Designing a nanobody against a DUF4279 protein

A glutamate sits in a loop near the N terminus of the target, a DUF4279 domain-containing protein from Gimesia chilikensis. It shares the binding site with other acidic residues and a nonpolar patch of phenylalanines, leucine and proline. Every structure and binding effect described here is predicted by computation rather than measured.

Target sequence: MAYFVSRADEAPLDPDRVESILSAGQSIVQWELVSTVPDLQGTCEFRSRMDQIAEVRVFTALISFEGDEDAILEFALWFQSQYDLPLVFGHPAAPAEIELTSIQTVEDLQSAMEDEWG

Starting nanobody: QVQLVESGGGLVQAGGSLRLSCAASGFTSDIFMGHWYRQAPGKEREWVAAINFRGSRTHYADSVKGRFTISRDNAKNTVYLQMNSLKPEDTAVYYCNVLDDDDGDHFSEYWGQGTQVTVSA

Folding the sequences together gives this model.
């Protein structure tokens, strides 16, 4: 499933802001820039509170994920708490993105996904 | 083998119009997000417009709202930028950026080579 996080206003993420957040995050492992792939700006792993892993890939317009879905959802909420601008959680095939600013828990995000994506 | 080819740039007088095209080939799906960026000499690249994966929503930088329109033709895998009421400040190299949902599991991001737009006073 190709989940992503992007800005609600669809402007690109600020690369300096993303780097600042991901390089300092306590649950972030091995943040590194990927200079050999012009489309991919950086990667890291996110370790959830339940010790589950999400692989995080940063592109110009969005952040994408692989790995444990609960870890992905936990990352999305944490990243929204750090970024200070409204972000959305989505999937390319989904009919709508989910605004993260109004969502407090992984369970709330899961419920929104069920409600909006069916 | 994915390629983005931009076209439609050129020299135009202030107040004129241009339509930029970004033709994509080699994509594995017709679900993609499109952006236009521009870079004027001596300036940082700036975002101009976006169209979402389904083509149902568009967004614009404040500097171009009401003058520029992003659109796409899924049958041709092409993203467009209609630029009206052009100003000398719009002079830049315009770049297409596409994020493709390759196989439903991950994304690939592509950039075009850029096309020059020059707006004379």
């Amino acid at each position: 499933m190709a989940y992503f996080v992007s800005r609600a206003d669809e402007a690109p993420l600020d690369p300096d802001r993303v780097e600042s957040i991901l390089s300092a995050g306590q649950s972030i492992v091995q943040w590194e820039l990927v200079s050999t792939v012009p489309d991919l700006q950086g990667t890291c792993e996110f370790r959830s509170r339940m010790d589950q892993i999400a692989e995080v890939r940063v592109f110009t317009a969005l952040i994408s994920f692989e790995g444990d879905e609960d870890a992905i959802l936990e990352f999305a909420l944490w990243f929204q708490s750090q970024y200070d601008l409204p972000l959305v959680f989505g999937h390319p095939a989904a009919p709508a993105e989910i605004e993260l600013t109004s969502i407090q828990t992984v369970e709330d995000l899961q419920s929104a996904m069920e409600d909006e994506w069916g | 083998q994915v390629q983005l080819v931009e076209s439609g740039g050129g020299l135009v007088q202030a107040g004129g119009s241009l339509r930029l095209s970004c033709a994509a080939s080699g994509f594995t799906s017709d679900i993609f997000m499109g952006h236009w960026y521009r870079q004027a000499p001596g300036k940082e690249r700036e975002w101009v417009a976006a169209i979402n994966f389904r083509g149902s929503r568009t967004h614009y930088a404040d500097s171009v709202k009401g003058r520029f329109t992003i659109s796409r033709d899924n049958a041709k895998n092409t993203v467009y930028l209609q630029m009206n009421s052009l100003k000398p400040e719009d002079t830049a190299v315009y770049y297409c950026n596409v994020l493709d949902d390759d196989d439903g599991d991950h994304f690939s991001e592509y950039w075009g080579q850029g096309t020059q737009v020059t707006v004379s006073a």

Numbering is sequential along each chain, not by an antibody scheme. Each candidate is made from, and compared with, the reference, meaning the best design so far.

Problem 1. Binder Asp100, in CDR3, has no lasting contact with the target. What does Asp100Ser do? Solution. The candidate ranks worse, and no reliable binding pose emerges. Contacts do not explain this, though the aspartate may help shape its loop.

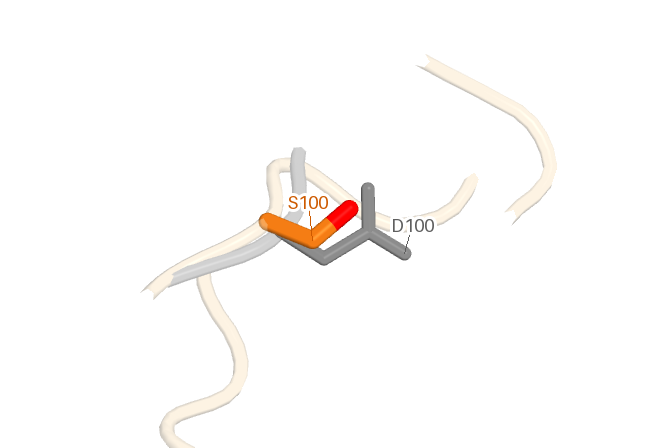
Asp100Ser is shown with the old side chain gray and the new one orange; target residues, blue in other close-ups, are too distant to appear. Each close-up shows one of several predicted models, with close polar atoms joined by dashes; the text follows the consensus of the predictions, so the two can differ.

Problem 2. Binder Glu109, in CDR3, lies against target Asp39, Phe59 and Thr60, hydrogen-bonding to the threonine's backbone and side chain. How does Glu109Asp fare? Solution. Predicted binding is far weaker, with no dependable pose. The charge is unchanged, so the likely cause is reach: aspartate is one methylene shorter.

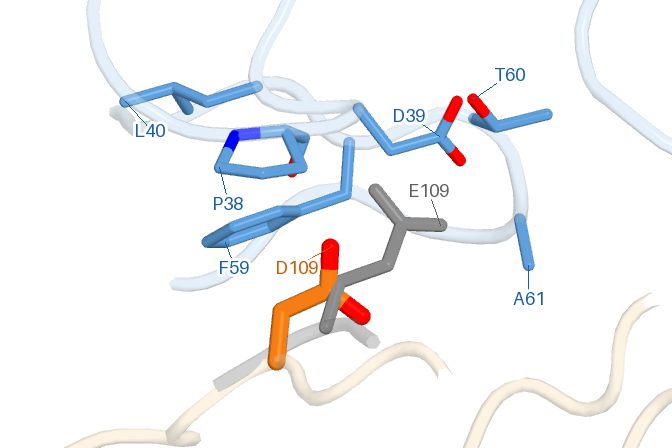
Glu109Asp is shown near target Asp39, Phe59 and Thr60.

Problem 3. Binder Met33, in CDR1, grazes target Ala61, while Asn52, in CDR2, brushes target Glu10 and Glu97. What follows from Met33Arg with Asn52Thr? Solution. The modelled interface improves, and this becomes the reference. Arg33 forms a salt bridge with target Glu10 and a hydrogen bond with Ser6, and Thr52 hydrogen-bonds to the same glutamate. Binder Phe32 also takes over from Phe53 against target Phe4 and Pro92. Giving the acidic loop polar partners probably helps, though neither mutation is tested alone.

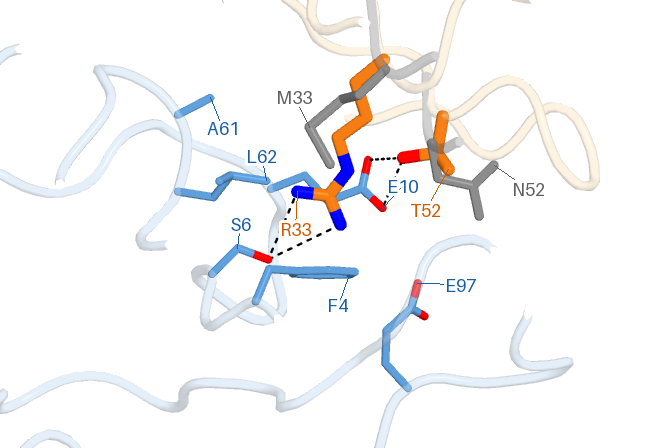
Met33Arg and Asn52Thr appear with target Ser6, Glu10, Ala61 and Glu97.

Problem 4. Binder Asp105, in CDR3, now only skims target Met1 and Ala2. Does Asp105Glu change the ranking? Solution. It stays about level, and the reference is kept. The longer acid touches the same residues just as lightly.

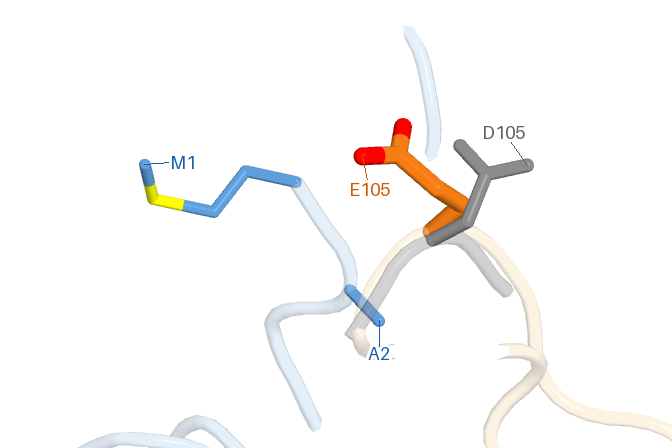
Asp105Glu is drawn beside target Met1 and Ala2.

Problem 5. Binder Glu109 still rests on target Phe59 and hydrogen-bonds to Thr60. What comes of reversing its charge with Glu109Arg? Solution. The candidate ranks far worse and cannot be placed with confidence. Although target Asp39 is nearby, this result and Glu109Asp suggest that the position needs a hydrogen-bond acceptor of glutamate's length.

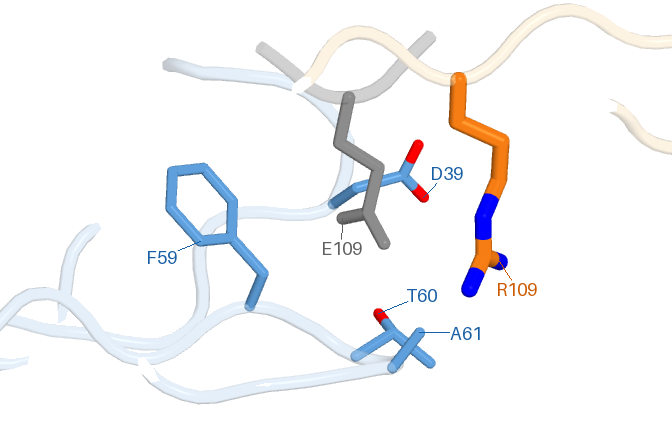
Glu109Arg appears with target Asp39, Phe59, Thr60 and Ala61.

Problem 6. Binder Ser56, in CDR2, makes no steady contact, and Gly104, in CDR3, shares a backbone hydrogen bond with target Ala2. What do Ser56Gly and Gly104Leu do together? Solution. Predicted binding is stronger, and both are carried forward. Leu104 lies against target His91, Pro92 and Ala93, binder Asp105 gains a backbone bond to target Met1, and Gly56 stays out of contact. Added nonpolar packing is a plausible reason, but glycine may also ease the CDR2 turn.

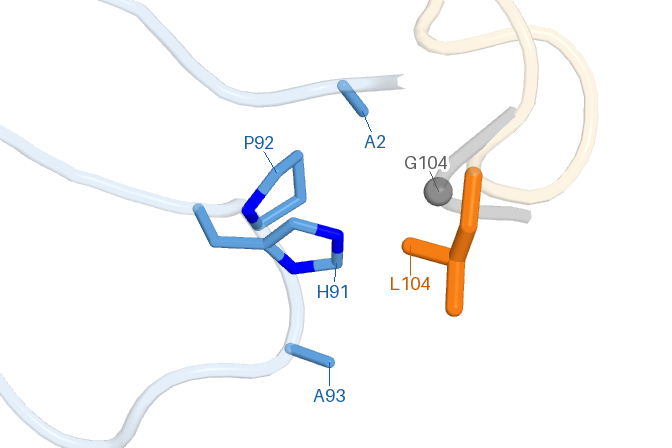
Gly104Leu is shown with target Ala2, His91, Pro92 and Ala93.

Problem 7. In CDR1, binder Phe32 touches target Phe4, Leu62 and Pro92, while Arg33 hydrogen-bonds to target Ser6 and pairs with Glu10 and Glu97. How does Phe32Trp with Arg33Leu rank? Solution. It ranks far worse, without a trustworthy pose. Leucine cannot form salt bridges, and tryptophan may crowd the nonpolar patch; either could be responsible.

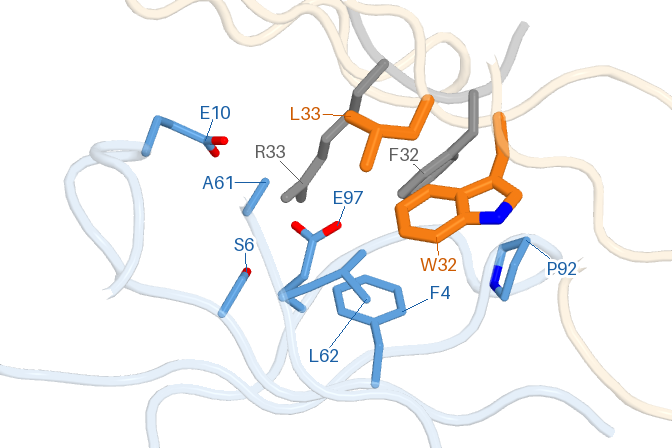
Phe32Trp and Arg33Leu are drawn among target Phe4, Glu10, Leu62, Pro92 and Glu97.

Problem 8. Binder Arg33 bridges target Glu10 and Glu97, and binder Leu104 covers target His91 through Ala93. What happens with Arg33Tyr and Leu104Phe? Solution. The modelled interface deteriorates sharply. The nanobody shifts, bringing Tyr33 to target Leu62 and Phe104 to target Glu55, Arg57, Phe65 and Glu66, while binder Thr52 loses its hydrogen bond. Lost charge, added bulk or both may dislodge it.

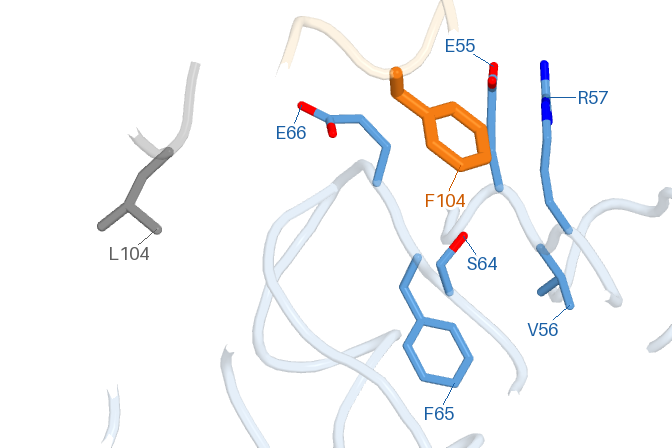
Leu104Phe appears near target Glu55, Arg57, Phe65 and Glu66, with the old binder laid onto the new pose.

Problem 9. Binder Arg54, in CDR2, hydrogen-bonds to the backbone of target Ala93, on the loop that binder Leu104 touches. What is the effect of Arg54Leu with Leu104Phe? Solution. Predicted binding is much weaker. Leu54 finds no lasting partner, while Phe104 keeps the leucine's contacts. Elsewhere, target Glu10 loses its salt bridge to binder Arg33 and its hydrogen bond to Thr52. That disturbance may explain the result, but it cannot be assigned to either mutation.

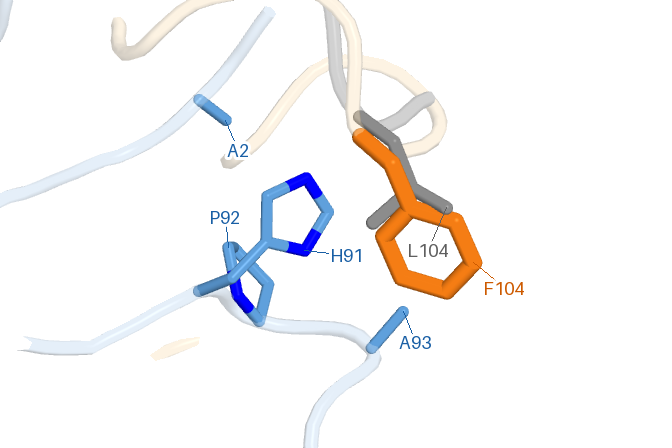
Leu104Phe is drawn with target Ala2, His91, Pro92 and Ala93.

Problem 10. Binder Arg33 engages target Phe4, Ser6, Glu10 and Glu97. How does Arg33Lys compare? Solution. The candidate ranks worse. Of those contacts, lysine keeps only the salt bridge to Glu10. Charge alone seems insufficient: arginine's flat guanidinium group can serve more partners at once.

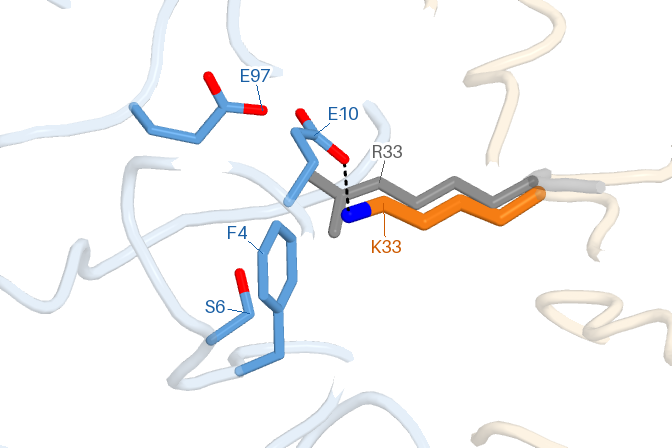
Arg33Lys is shown among target Phe4, Ser6, Glu10 and Glu97.

Problem 11. Binder Gly55, in CDR2, has no regular partner on the target. What does Gly55Asp bring? Solution. The candidate ranks better and becomes the reference. Asp55 makes no steady contact either, but binder His35 and Ala50 now meet target Glu10, and binder Arg54 trades its backbone partner, target Ala93, for Ala94. The benefit is presumably indirect, perhaps through the shape of CDR2.

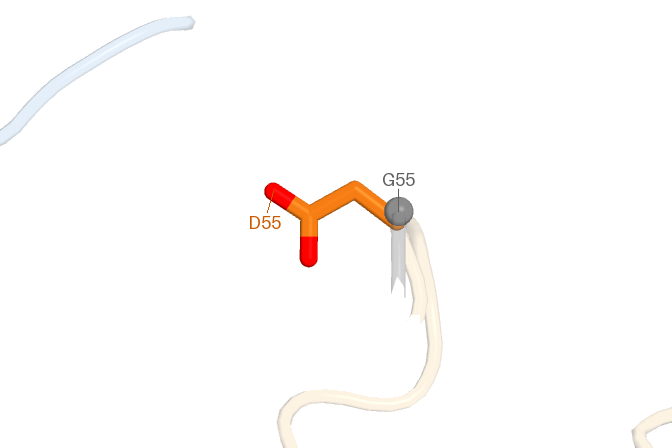
Gly55Asp is shown with no target residue near enough to draw.

Problem 12. Binder His59, in CDR2, hydrogen-bonds to the backbone of target Ala8 and leans on Asp9 and Glu10. What results from His59Val? Solution. The modelled interface deteriorates greatly. Valine touches only target Glu10, and binder Arg33, His35 and Tyr37 each lose a packing contact. A short side chain unable to hydrogen-bond probably supports this target loop poorly.

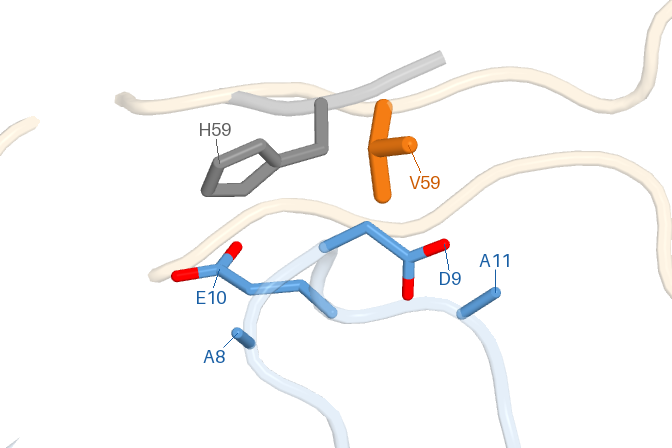
His59Val appears beside target Ala8, Asp9, Glu10 and Ala11.

Problem 13. Binder Ala50, in CDR2, sits against target Glu10. How does Ala50Arg affect predicted binding? Solution. It becomes far weaker. Arg50 forms a salt bridge with target Glu10, but binder Arg33 loses its own, along with its packing against target Phe4. The newcomer appears to displace a better-connected arginine.

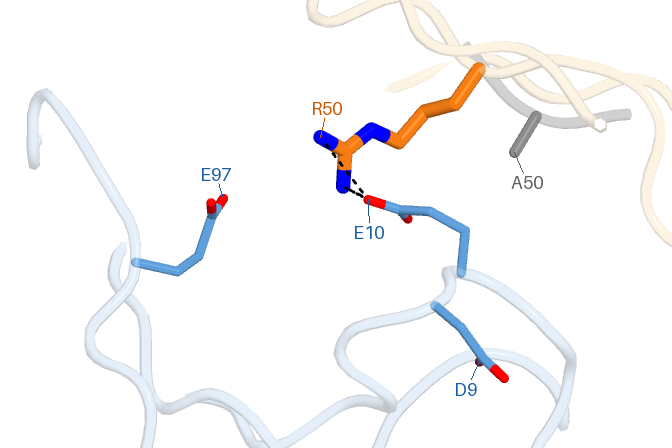
Ala50Arg is drawn with target Asp9, Glu10 and Glu97.

Problem 14. In CDR3, binder Asp101 touches target Pro92, while Asp105 bonds backbone to backbone with target Met1 and lies near the like-charged Glu66. Where does Asp101Val with Asp105Glu rank? Solution. It ranks about the same and is not kept. Val101 still touches the proline, and Glu105 only brushes the target's N terminus. Gains elsewhere, including a hydrogen bond from binder His106 to target Glu66, may offset reduced packing by binder Leu104.

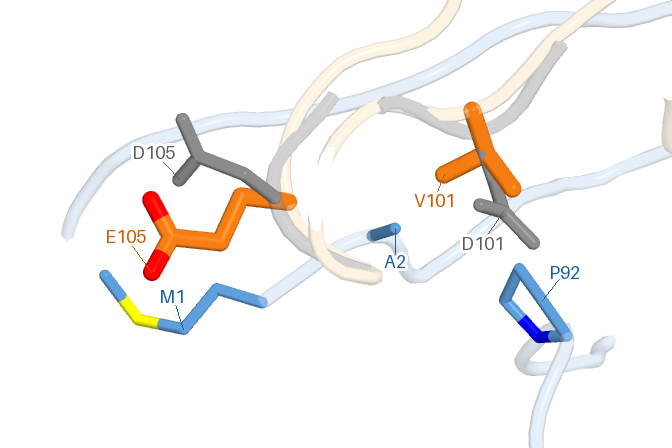
Asp101Val and Asp105Glu appear with target Met1, Ala2 and Pro92.

Problem 15. With binder Asp101 resting on target Pro92, what does Asp101Val do alone? Solution. Predicted binding is essentially unchanged, so the reference stands. Valine keeps the contact, suggesting that it needs no charge. Binder Leu104 loses its packing against target His91 and Pro92 at no evident net cost.

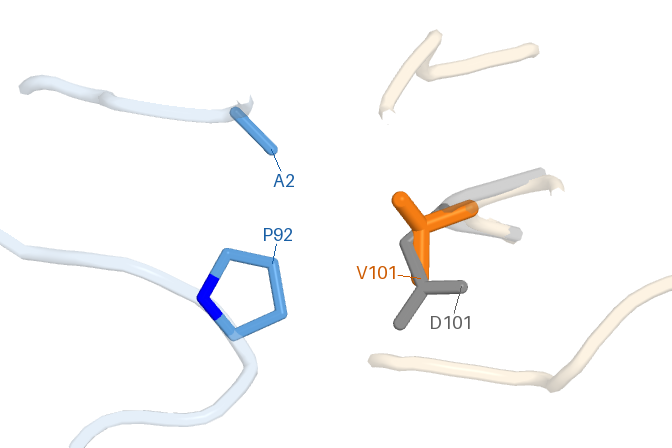
Asp101Val is shown beside target Ala2 and Pro92.

Problem 16. Binder Leu99, in CDR3, contacts target Leu62, and Asp105 holds the backbone of target Met1. What follows from Leu99Ile with Asp105Glu? Solution. The modelled interface holds steady, and neither is adopted. Both contacts persist, probably because isoleucine is similarly nonpolar and a backbone bond can tolerate either acid.

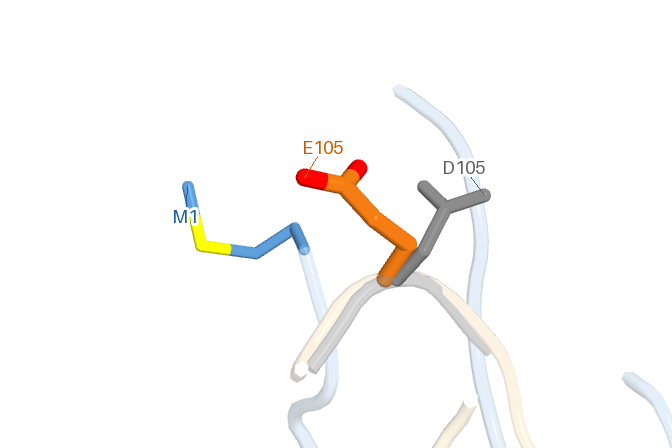
Asp105Glu is drawn next to target Met1.

Problem 17. Binder Arg54 hydrogen-bonds to the target backbone at Pro92 and Ala94, as binder Asp105 does at Met1. How does Arg54Ser with Asp105Glu fare? Solution. The ranking hardly moves, and the reference remains. Ser54 loses contact, while Glu105 keeps the backbone bond. The arginine's bonds thus look dispensable, which suggests that candidate 9 suffered from the leucine or phenylalanine it introduced.

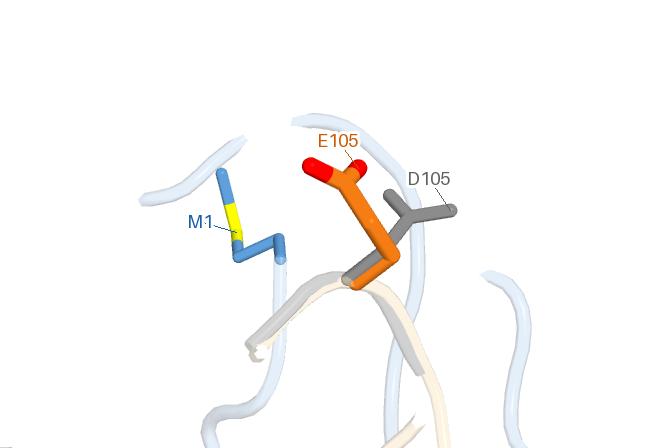
Asp105Glu appears with target Met1.

Problem 18. Binder Asp101 meets target Pro92, while Asp103, also in CDR3, has no stable contact. What happens with Asp101Val and Asp103Asn? Solution. Predicted binding stays about the same, and the pair is not retained. Val101 touches the proline and Asn103 remains free, so these two charges seem to matter little.

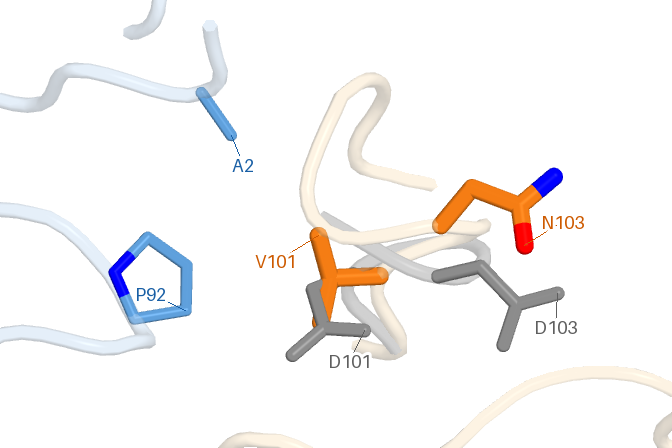
Asp101Val and Asp103Asn are shown with target Ala2 and Pro92.

The best design overall is candidate 11, which ranks far better than the start and has a confidently predicted interface. It carries Met33Arg, Asn52Thr, Gly55Asp, Ser56Gly and Gly104Leu.

Final nanobody: QVQLVESGGGLVQAGGSLRLSCAASGFTSDIFRGHWYRQAPGKEREWVAAITFRDGRTHYADSVKGRFTISRDNAKNTVYLQMNSLKPEDTAVYYCNVLDDDDLDHFSEYWGQGTQVTVSA

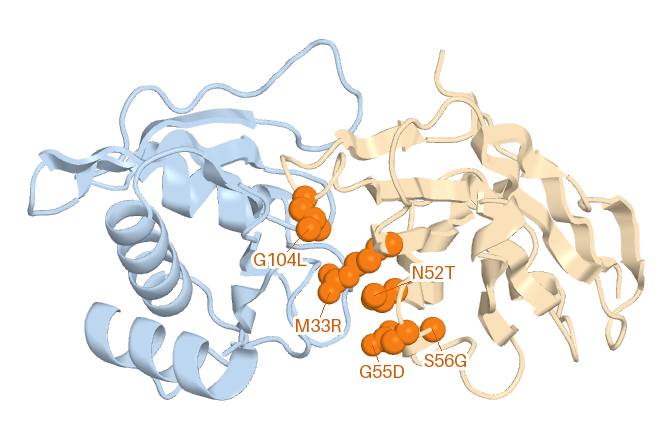
The final complex is shown with the target pale blue, the binder pale orange and side chains that differ from the start as orange spheres.

The predictions favor a binder that surrounds target Glu10 with well-placed polar partners. Binder Arg33 and Arg57 form salt bridges to it and to target Glu97, Thr52 adds a hydrogen bond, and His59 holds the neighboring target backbone. A second anchor is binder Glu109, whose length and acceptor chemistry appear suited to target Thr60.

The target's nonpolar patch, around Phe4, Leu62 and Pro92, is covered by hydrophobic binder residues Phe32, Leu99, Leu104 and Phe107, though none is tested alone. Away from direct contact, the predictions prefer aspartate at binder positions 55 and 100, while positions 101, 103 and 105 tolerate the mutations tried.

On the binder, the predictions argue against replacing Arg33, even with lysine, shortening Glu109 or reversing its charge, putting valine at 59, and adding a competing arginine at 50. Phenylalanine at 104 is also suspect, although it appears only alongside other mutations.